A surface that mixes aromatic and aliphatic side chains with many arginines sets a binder two chemical tasks at once: covering nonpolar patches and accommodating the positive charge beside them. The site considered here, on a DUF3263 domain-containing protein from Actinomycetota, posed that problem. All structures and outcomes below were computed rather than measured, so every effect on binding should be read as a prediction.

The target sequence, possibly a single domain of the protein: MDDLTERQLEILEFERQWWRYAGAKAVEIERQLEMTPVAYYRALNAVIDLPAAMEHDPTLVRRLQRARTLRRRRRSGRAFRIAEA

The starting design, a 70-residue minibinder: SEEELIEAVRSNIEHLKVLKRRLRRMLRSGRSSEREVENIRDGIYITKMTIKDLVKAAKVERRRKRREGQ

This is the structural model for those sequences.
Amino acid sequence: MDDLTERQLEILEFERQWWRYAGAKAVEIERQLEMTPVAYYRALNAVIDLPAAMEHDPTLVRRLQRARTLRRRRRSGRAFRIAEA
Amino acid sequence: SEEELIEAVRSNIEHLKVLKRRLRRMLRSGRSSEREVENIRDGIYITKMTIKDLVKAAKVERRRKRREGQ
């Protein structure tokens, strides 16, 4: 099993800390990680699917995966149990 | 603490505004890929969820203090 790279750890730890603290997240993403917000969320989405990320911080990873799932279900018109239903 | 939770809410609301402005510019310009747009939309949704969780936690903390202090 592959461990997280240093960059992947930086992204995950940044997300863990930031949801709880004050500040301009987009500014700090660019300053600390040298990423645009687009690049950051692309990388974050990829990192949270890695098994090593789940091992590192399961609470954060599950929360982020849930947010992604809920957004995508909203788009798909969730609760599609046939209701002929 | 309740105060820390409220400050986190404010911070996340400001971040949400930044992301929504970025998304608006991306859609108006038409220069961004669909993948880039989806990544920002995911960020927006993550931020909205974080705000809801923090507001709920702040309300729970306020109610706990009222029972104990008053």

The binder met the site with two helices. The first lay against target residues Lys25, Ala26, Val38 and Tyr41, while the second ran from the target's Pro37 and Val38 to its arginine-rich stretch between Arg63 and Arg72. Each variant was made from, and compared with, the best design so far, called the reference.

The first variant was S11E+R41T. Binder Ser11 had only brushed the target's Trp18, Tyr21 and Gly23, while binder Arg41 rested against target Arg71. The pair was expected to hurt binding. No reliable placement of the binder emerged, so there were no new contacts to interpret, and neither substitution could be singled out.

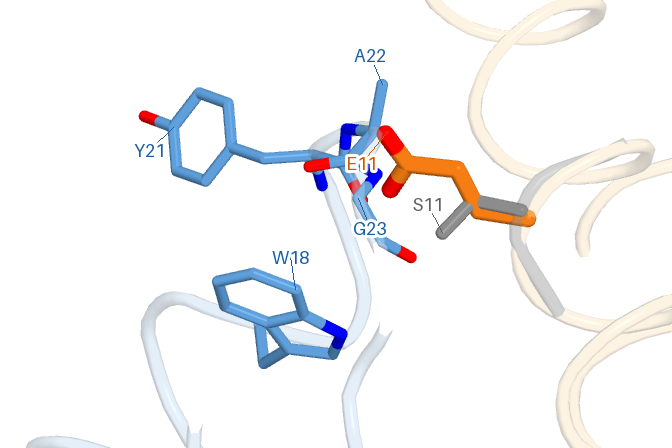
S11E overlaid on the reference pose, with the old side chain gray, the new one orange, and target residues Trp18, Tyr21, Ala22 and Gly23 blue. Throughout, dashed lines are the polar contacts of just the one model drawn; a bond that most other predictions lack is treated as absent in the text.

N39W replaced a second-helix asparagine that lay against the target's Tyr41 and Arg42 and hydrogen-bonded to its Asn45. This substitution was expected to help, and the variant became the reference. Tryptophan kept the contacts with Tyr41 and Arg42 but gave up the hydrogen bond. Its broad ring may have covered those side chains more fully, at least in this version of the binder.

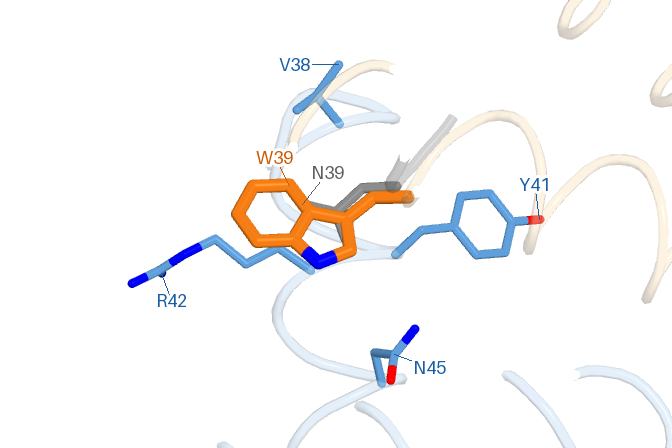
N39W beside target residues Val38, Tyr41, Arg42 and Asn45.

In S11V+W39H, the binder exchanged Ser11, now hydrogen-bonded to the backbone of target Gly23, and Trp39, which covered target Tyr41 and Arg42. The expectation was that these changes would hurt. Valine touched target Trp18, histidine kept tryptophan's partners, and binder Arg22 gained contact with target Pro37. The lost hydrogen bond, the smaller ring or both could have been responsible.

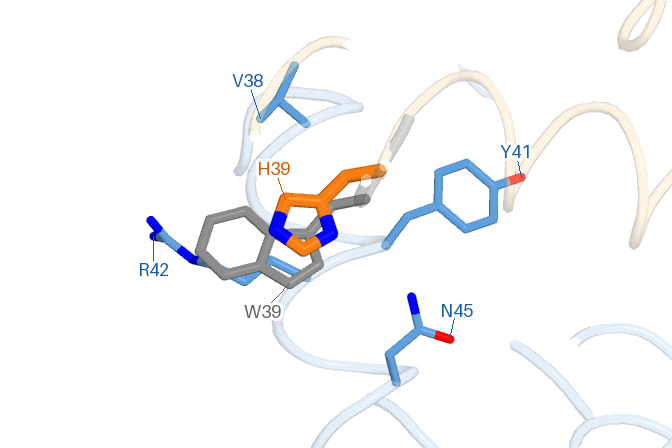
W39H with the target's Val38, Tyr41, Arg42 and Asn45.

H15R altered a first-helix histidine that nestled against target Lys25 and Ala26, hydrogen-bonding to the Ala26 backbone and to target Tyr41. Arginine here was expected to hurt. The binder adopted a different pose, with Arg15 against the target's Trp19 and close to the like charge of its Arg63. A long, charged side chain probably could not reproduce the compact ring's fit.

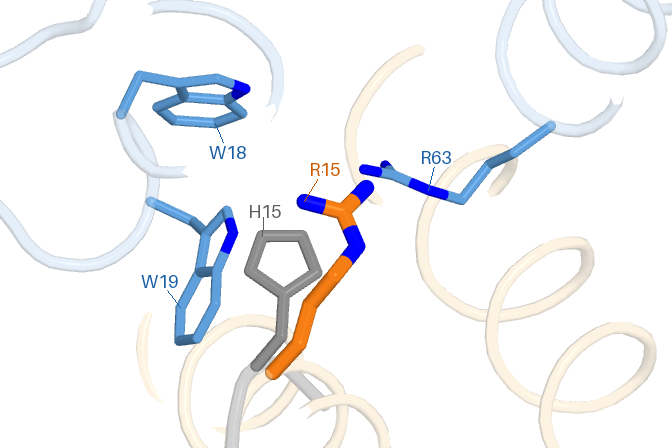
H15R near target Trp18, Trp19 and Arg63, with the reference binder overlaid on the variant's pose.

H15Y+W39D changed the same histidine, with its links to target Lys25, Ala26 and Tyr41, along with the tryptophan over target Tyr41 and Arg42. Together they were expected to hurt. Tyrosine kept a hydrogen bond to Tyr41 and reached target Ala22, but lacked the backbone bond. Aspartate formed a salt bridge with Arg42, which binder Arg35 also approached. Binder positions 19 and 39 both lost contact with Tyr41, suggesting that the new charge pair did not repay the lost packing.

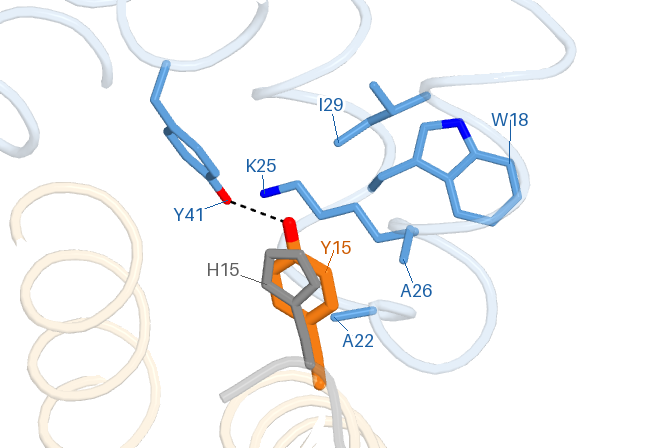
H15Y among target residues Ala22, Lys25, Ala26 and Tyr41.

G43L added a side chain to the second helix where glycine had only grazed target Tyr41. It was expected to hurt badly, and the complex could no longer be modeled with confidence. Although leucine generally suits a helix better than glycine does, the likely explanation was that this helix passed too close to the target to leave it room.

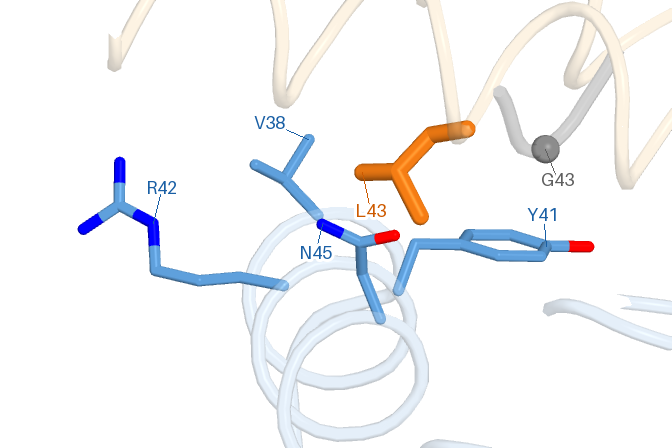
G43L shown with target Val38, Tyr41, Arg42 and Asn45.

S11W put tryptophan in place of the binder serine that hydrogen-bonded to the backbone of target Gly23. The change was expected to hurt binding. The ring lay against target Ala22, Gly23 and Ala24, but that added contact apparently counted for less than the fit of a small polar residue.

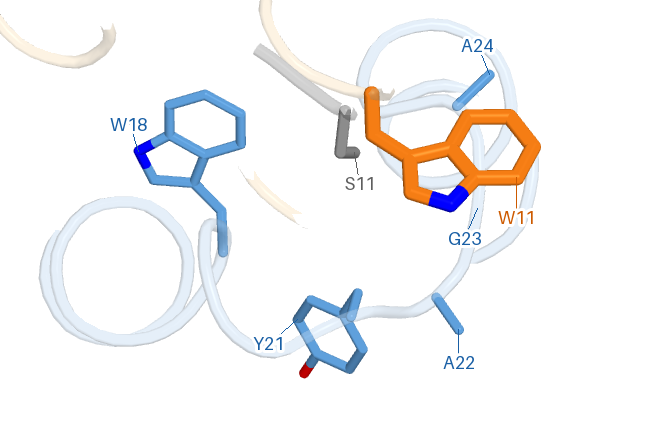
S11W next to the target's Trp18, Ala22, Gly23 and Ala24.

N12V+D42T involved both binder helices: Asn12 had leaned on target Trp18, and Asp42 had formed salt bridges with target Arg71 and Arg72. This combination was expected to hurt severely. It yielded no trustworthy pose. Lost charge pairing may have contributed, as may the modest helix propensity of the beta-branched valine and threonine, but the effects could not be separated.

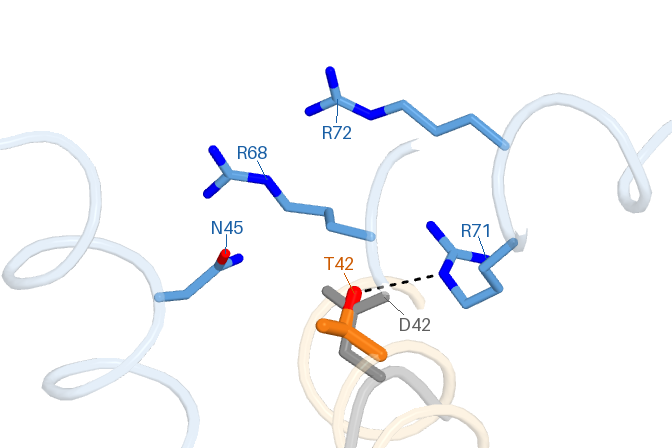
D42T with target residues Asn45, Arg68, Arg71 and Arg72.

R41K+M49R lay along the second helix. Binder Arg41 had touched the target's Arg71 and Ile82 near its positively charged Arg75, while binder Met49 scarcely reached target Ala67. The variant was expected neither to help nor to hurt, and the reference stayed. Lysine kept the Arg71 contact, the new arginine settled against Ala67, and binder Ser11 lost its hydrogen bond to the target backbone. Small gains and losses may have canceled.

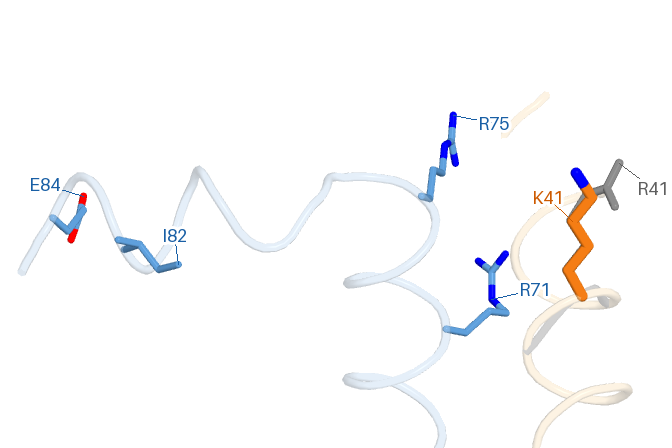
R41K near target Arg71, Arg75, Ile82 and Glu84.

H15R+I46D replaced the binder histidine held by target Lys25, Ala26 and Tyr41, and the isoleucine resting on target Leu64. These substitutions were expected to hurt greatly, and the binder's position became uncertain. Because H15R alone had cost less, aspartate probably added to the damage, as might happen when a charged group faces a leucine.

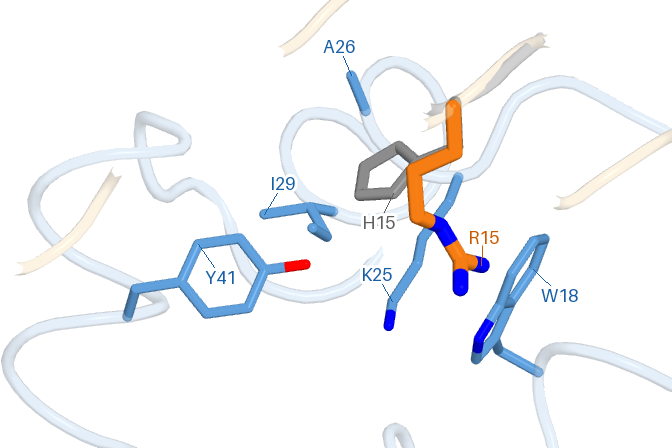
H15R overlaid on the reference pose, beside target Trp18, Lys25, Ala26 and Tyr41.

In R22I+Y45V, the outgoing binder residues were Arg22, which skimmed target Pro37 and Val38, and Tyr45, which lay across target Ala67, Leu70 and Arg71. The pair was expected to help and joined N39W in the reference. Isoleucine made firm contact with Pro37, while valine retained Ala67 and Arg71 but not Leu70. A nonpolar partner for the proline ring was a plausible source of the gain, though valine could also have contributed.

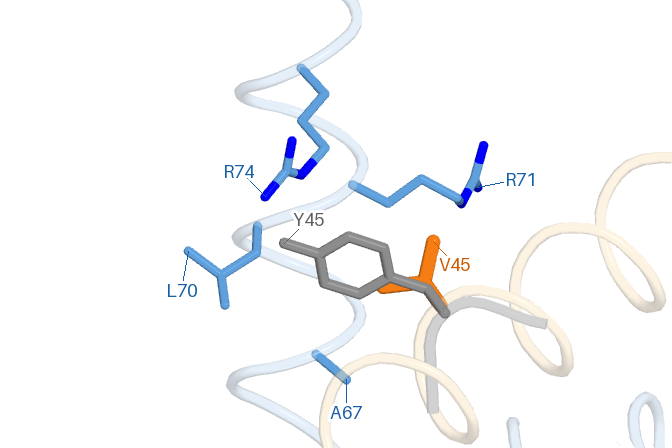
Y45V alongside the target's Ala67, Leu70, Arg71 and Arg74.

W39N restored the starting asparagine where the binder's tryptophan had covered target Tyr41 and Arg42. It was expected to make little difference, and Trp39 was kept. Asparagine touched the same residues and recovered its hydrogen bond to target Asn45. Tryptophan's earlier advantage thus seemed to depend on the rest of the binder, for reasons the contacts did not reveal.

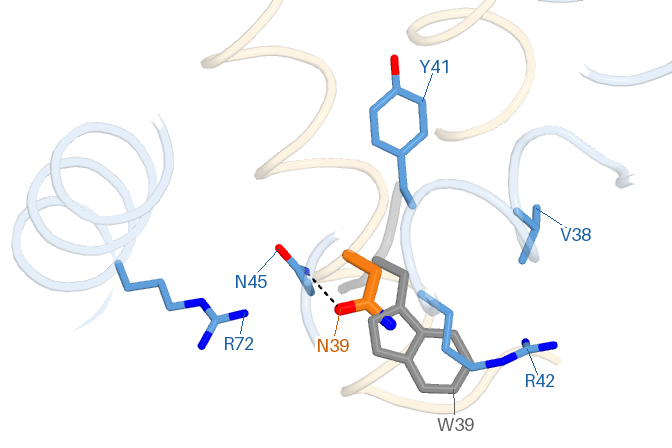
W39N with target residues Tyr41, Arg42, Asn45 and Arg72.

D42R reversed the charge of the binder aspartate, which in this reference formed a salt bridge with target Arg71. The reversal was expected to hurt a great deal. Arginine lay against the target's Asn45 and Arg68, and binder Met49 shifted from target Arg63 to Leu70. Trading an attraction for repulsion from Arg68 was the likeliest cause.

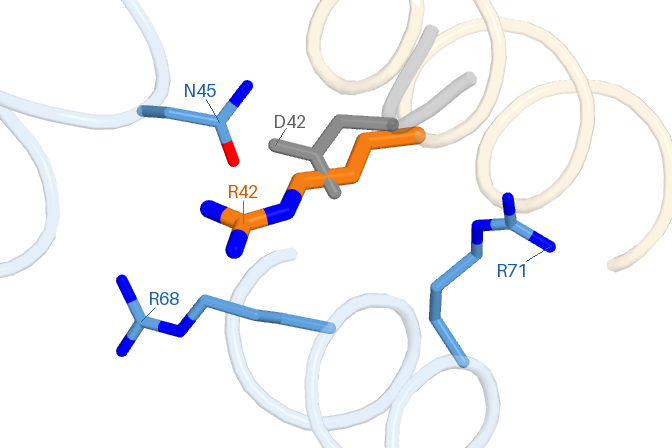
D42R among target Asn45, Arg68 and Arg71.

N12Q+L19W enlarged two residues of the first helix: Asn12, now only in glancing contact with target Trp18 and Trp19, and Leu19, which sat against target Tyr41. The enlargements were expected to hurt substantially, and no dependable binding arrangement was found. Tryptophan may have crowded the space around Tyr41, although a role for glutamine could not be excluded.

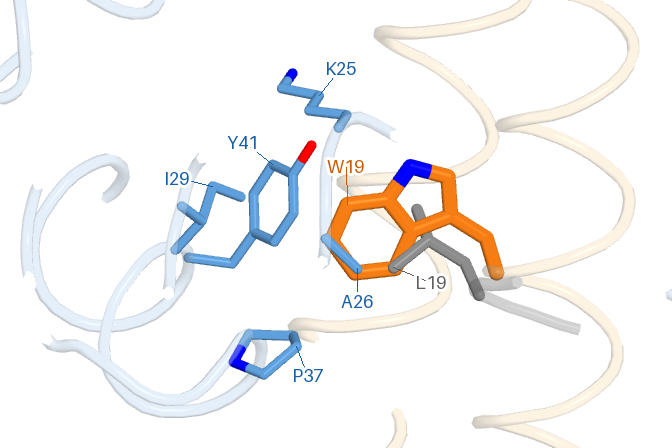
L19W near the target's Lys25, Ala26, Ile29, Pro37 and Tyr41.

N12E+I40K introduced charges at binder Asn12, on the fringe of target Trp18 and Trp19, and at binder Ile40, which covered target Pro37 and Val38. The expected effect was to hurt binding sharply. Without a credible pose the cause remained open, but lysine would plausibly have been a poor match for that nonpolar patch.

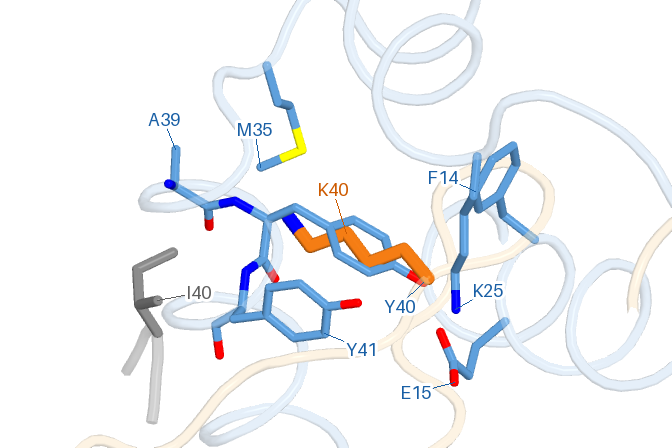
I40K overlaid on the reference pose, with target residues including Met35, Ala39, Tyr40 and Tyr41.

D42M+L54W exchanged the binder aspartate paired with target Arg71 and the binder leucine touching target Trp19. This variant was expected to help, and it became the reference. Methionine lay along target Asn45 and Arg68, while tryptophan kept the Trp19 contact. Binder Thr50 gained a hydrogen bond to target Arg63, binder Ser11 moved from target Ala22 and Gly23 to Trp18, and binder Ala8 left target Arg20.

Methionine reached the same neighbors that arginine had at position 42, presumably without the repulsion, and the larger ring may have covered Trp19 better. Neither substitution could be credited alone, but the aspartate's salt bridge appeared dispensable in this combination.

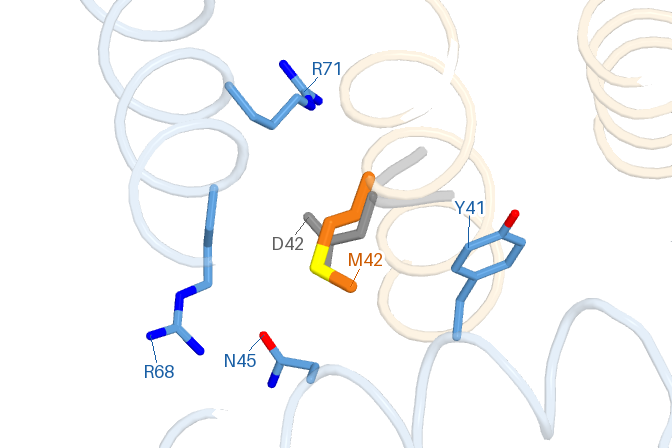
D42M beside target Tyr41, Asn45, Arg68 and Arg71.

I22N+I46V changed binder Ile22, which rested on target Pro37, and binder Ile46, which spanned target Tyr41 and Leu64. Together the substitutions were expected to hurt considerably. Asparagine hardly reached Pro37, and valine held Leu64 but lost Tyr41. Thinner nonpolar packing at either or both positions probably explained the decline.

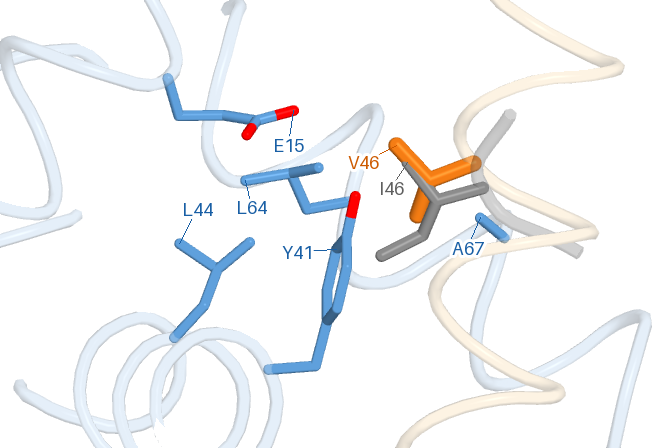
I46V with target residues Tyr41, Leu44, Leu64 and Ala67.

The best design overall carried R22I+N39W+D42M+Y45V+L54W. It was predicted to bind far better than the starting design, and its interface was modeled with confidence.

Its sequence: SEEELIEAVRSNIEHLKVLKRILRRMLRSGRSSEREVEWIRMGIVITKMTIKDWVKAAKVERRRKRREGQ

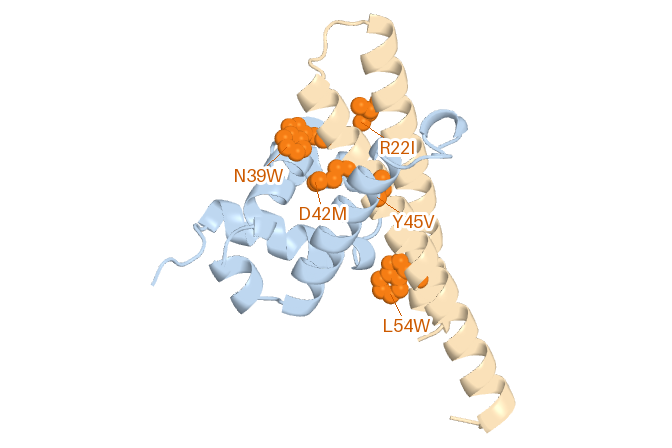
The whole final complex, with the target pale blue, the binder pale orange and the side chains that differ from the start as orange spheres.

Against this target, the predictions favored a continuous, closely fitted nonpolar face. Binder Ile22, Met26 and Ile40 covered the target's Pro37 and Val38. Binder Leu19, Trp39 and Ile46 surrounded target Tyr41, with Ile46 also reaching target Leu64, although asparagine served about as well at position 39 in one background. Binder Val45 met target Ala67, and binder Trp54 met target Trp19. The models also preferred the binder's compact, hydrogen-bonding histidine at 15, its small serine at 11 and its glycine at 43.

Along the target's arginines, the favored design combined polar partners with neutral packing. Binder Glu38 paired with target Arg71, and binder Thr50 and Asp53 engaged target Arg63, though these positions were never varied, while an uncharged methionine at 42 lay against target Arg68. The predictions argued most directly against arginine at binder positions 15 and 42 and against bulk at 11 and 43. Less directly, because the evidence came from paired substitutions, they discouraged charge at 40 or 46, a large ring at 19, and shorter or more polar replacements for the isoleucines at 22 and 46.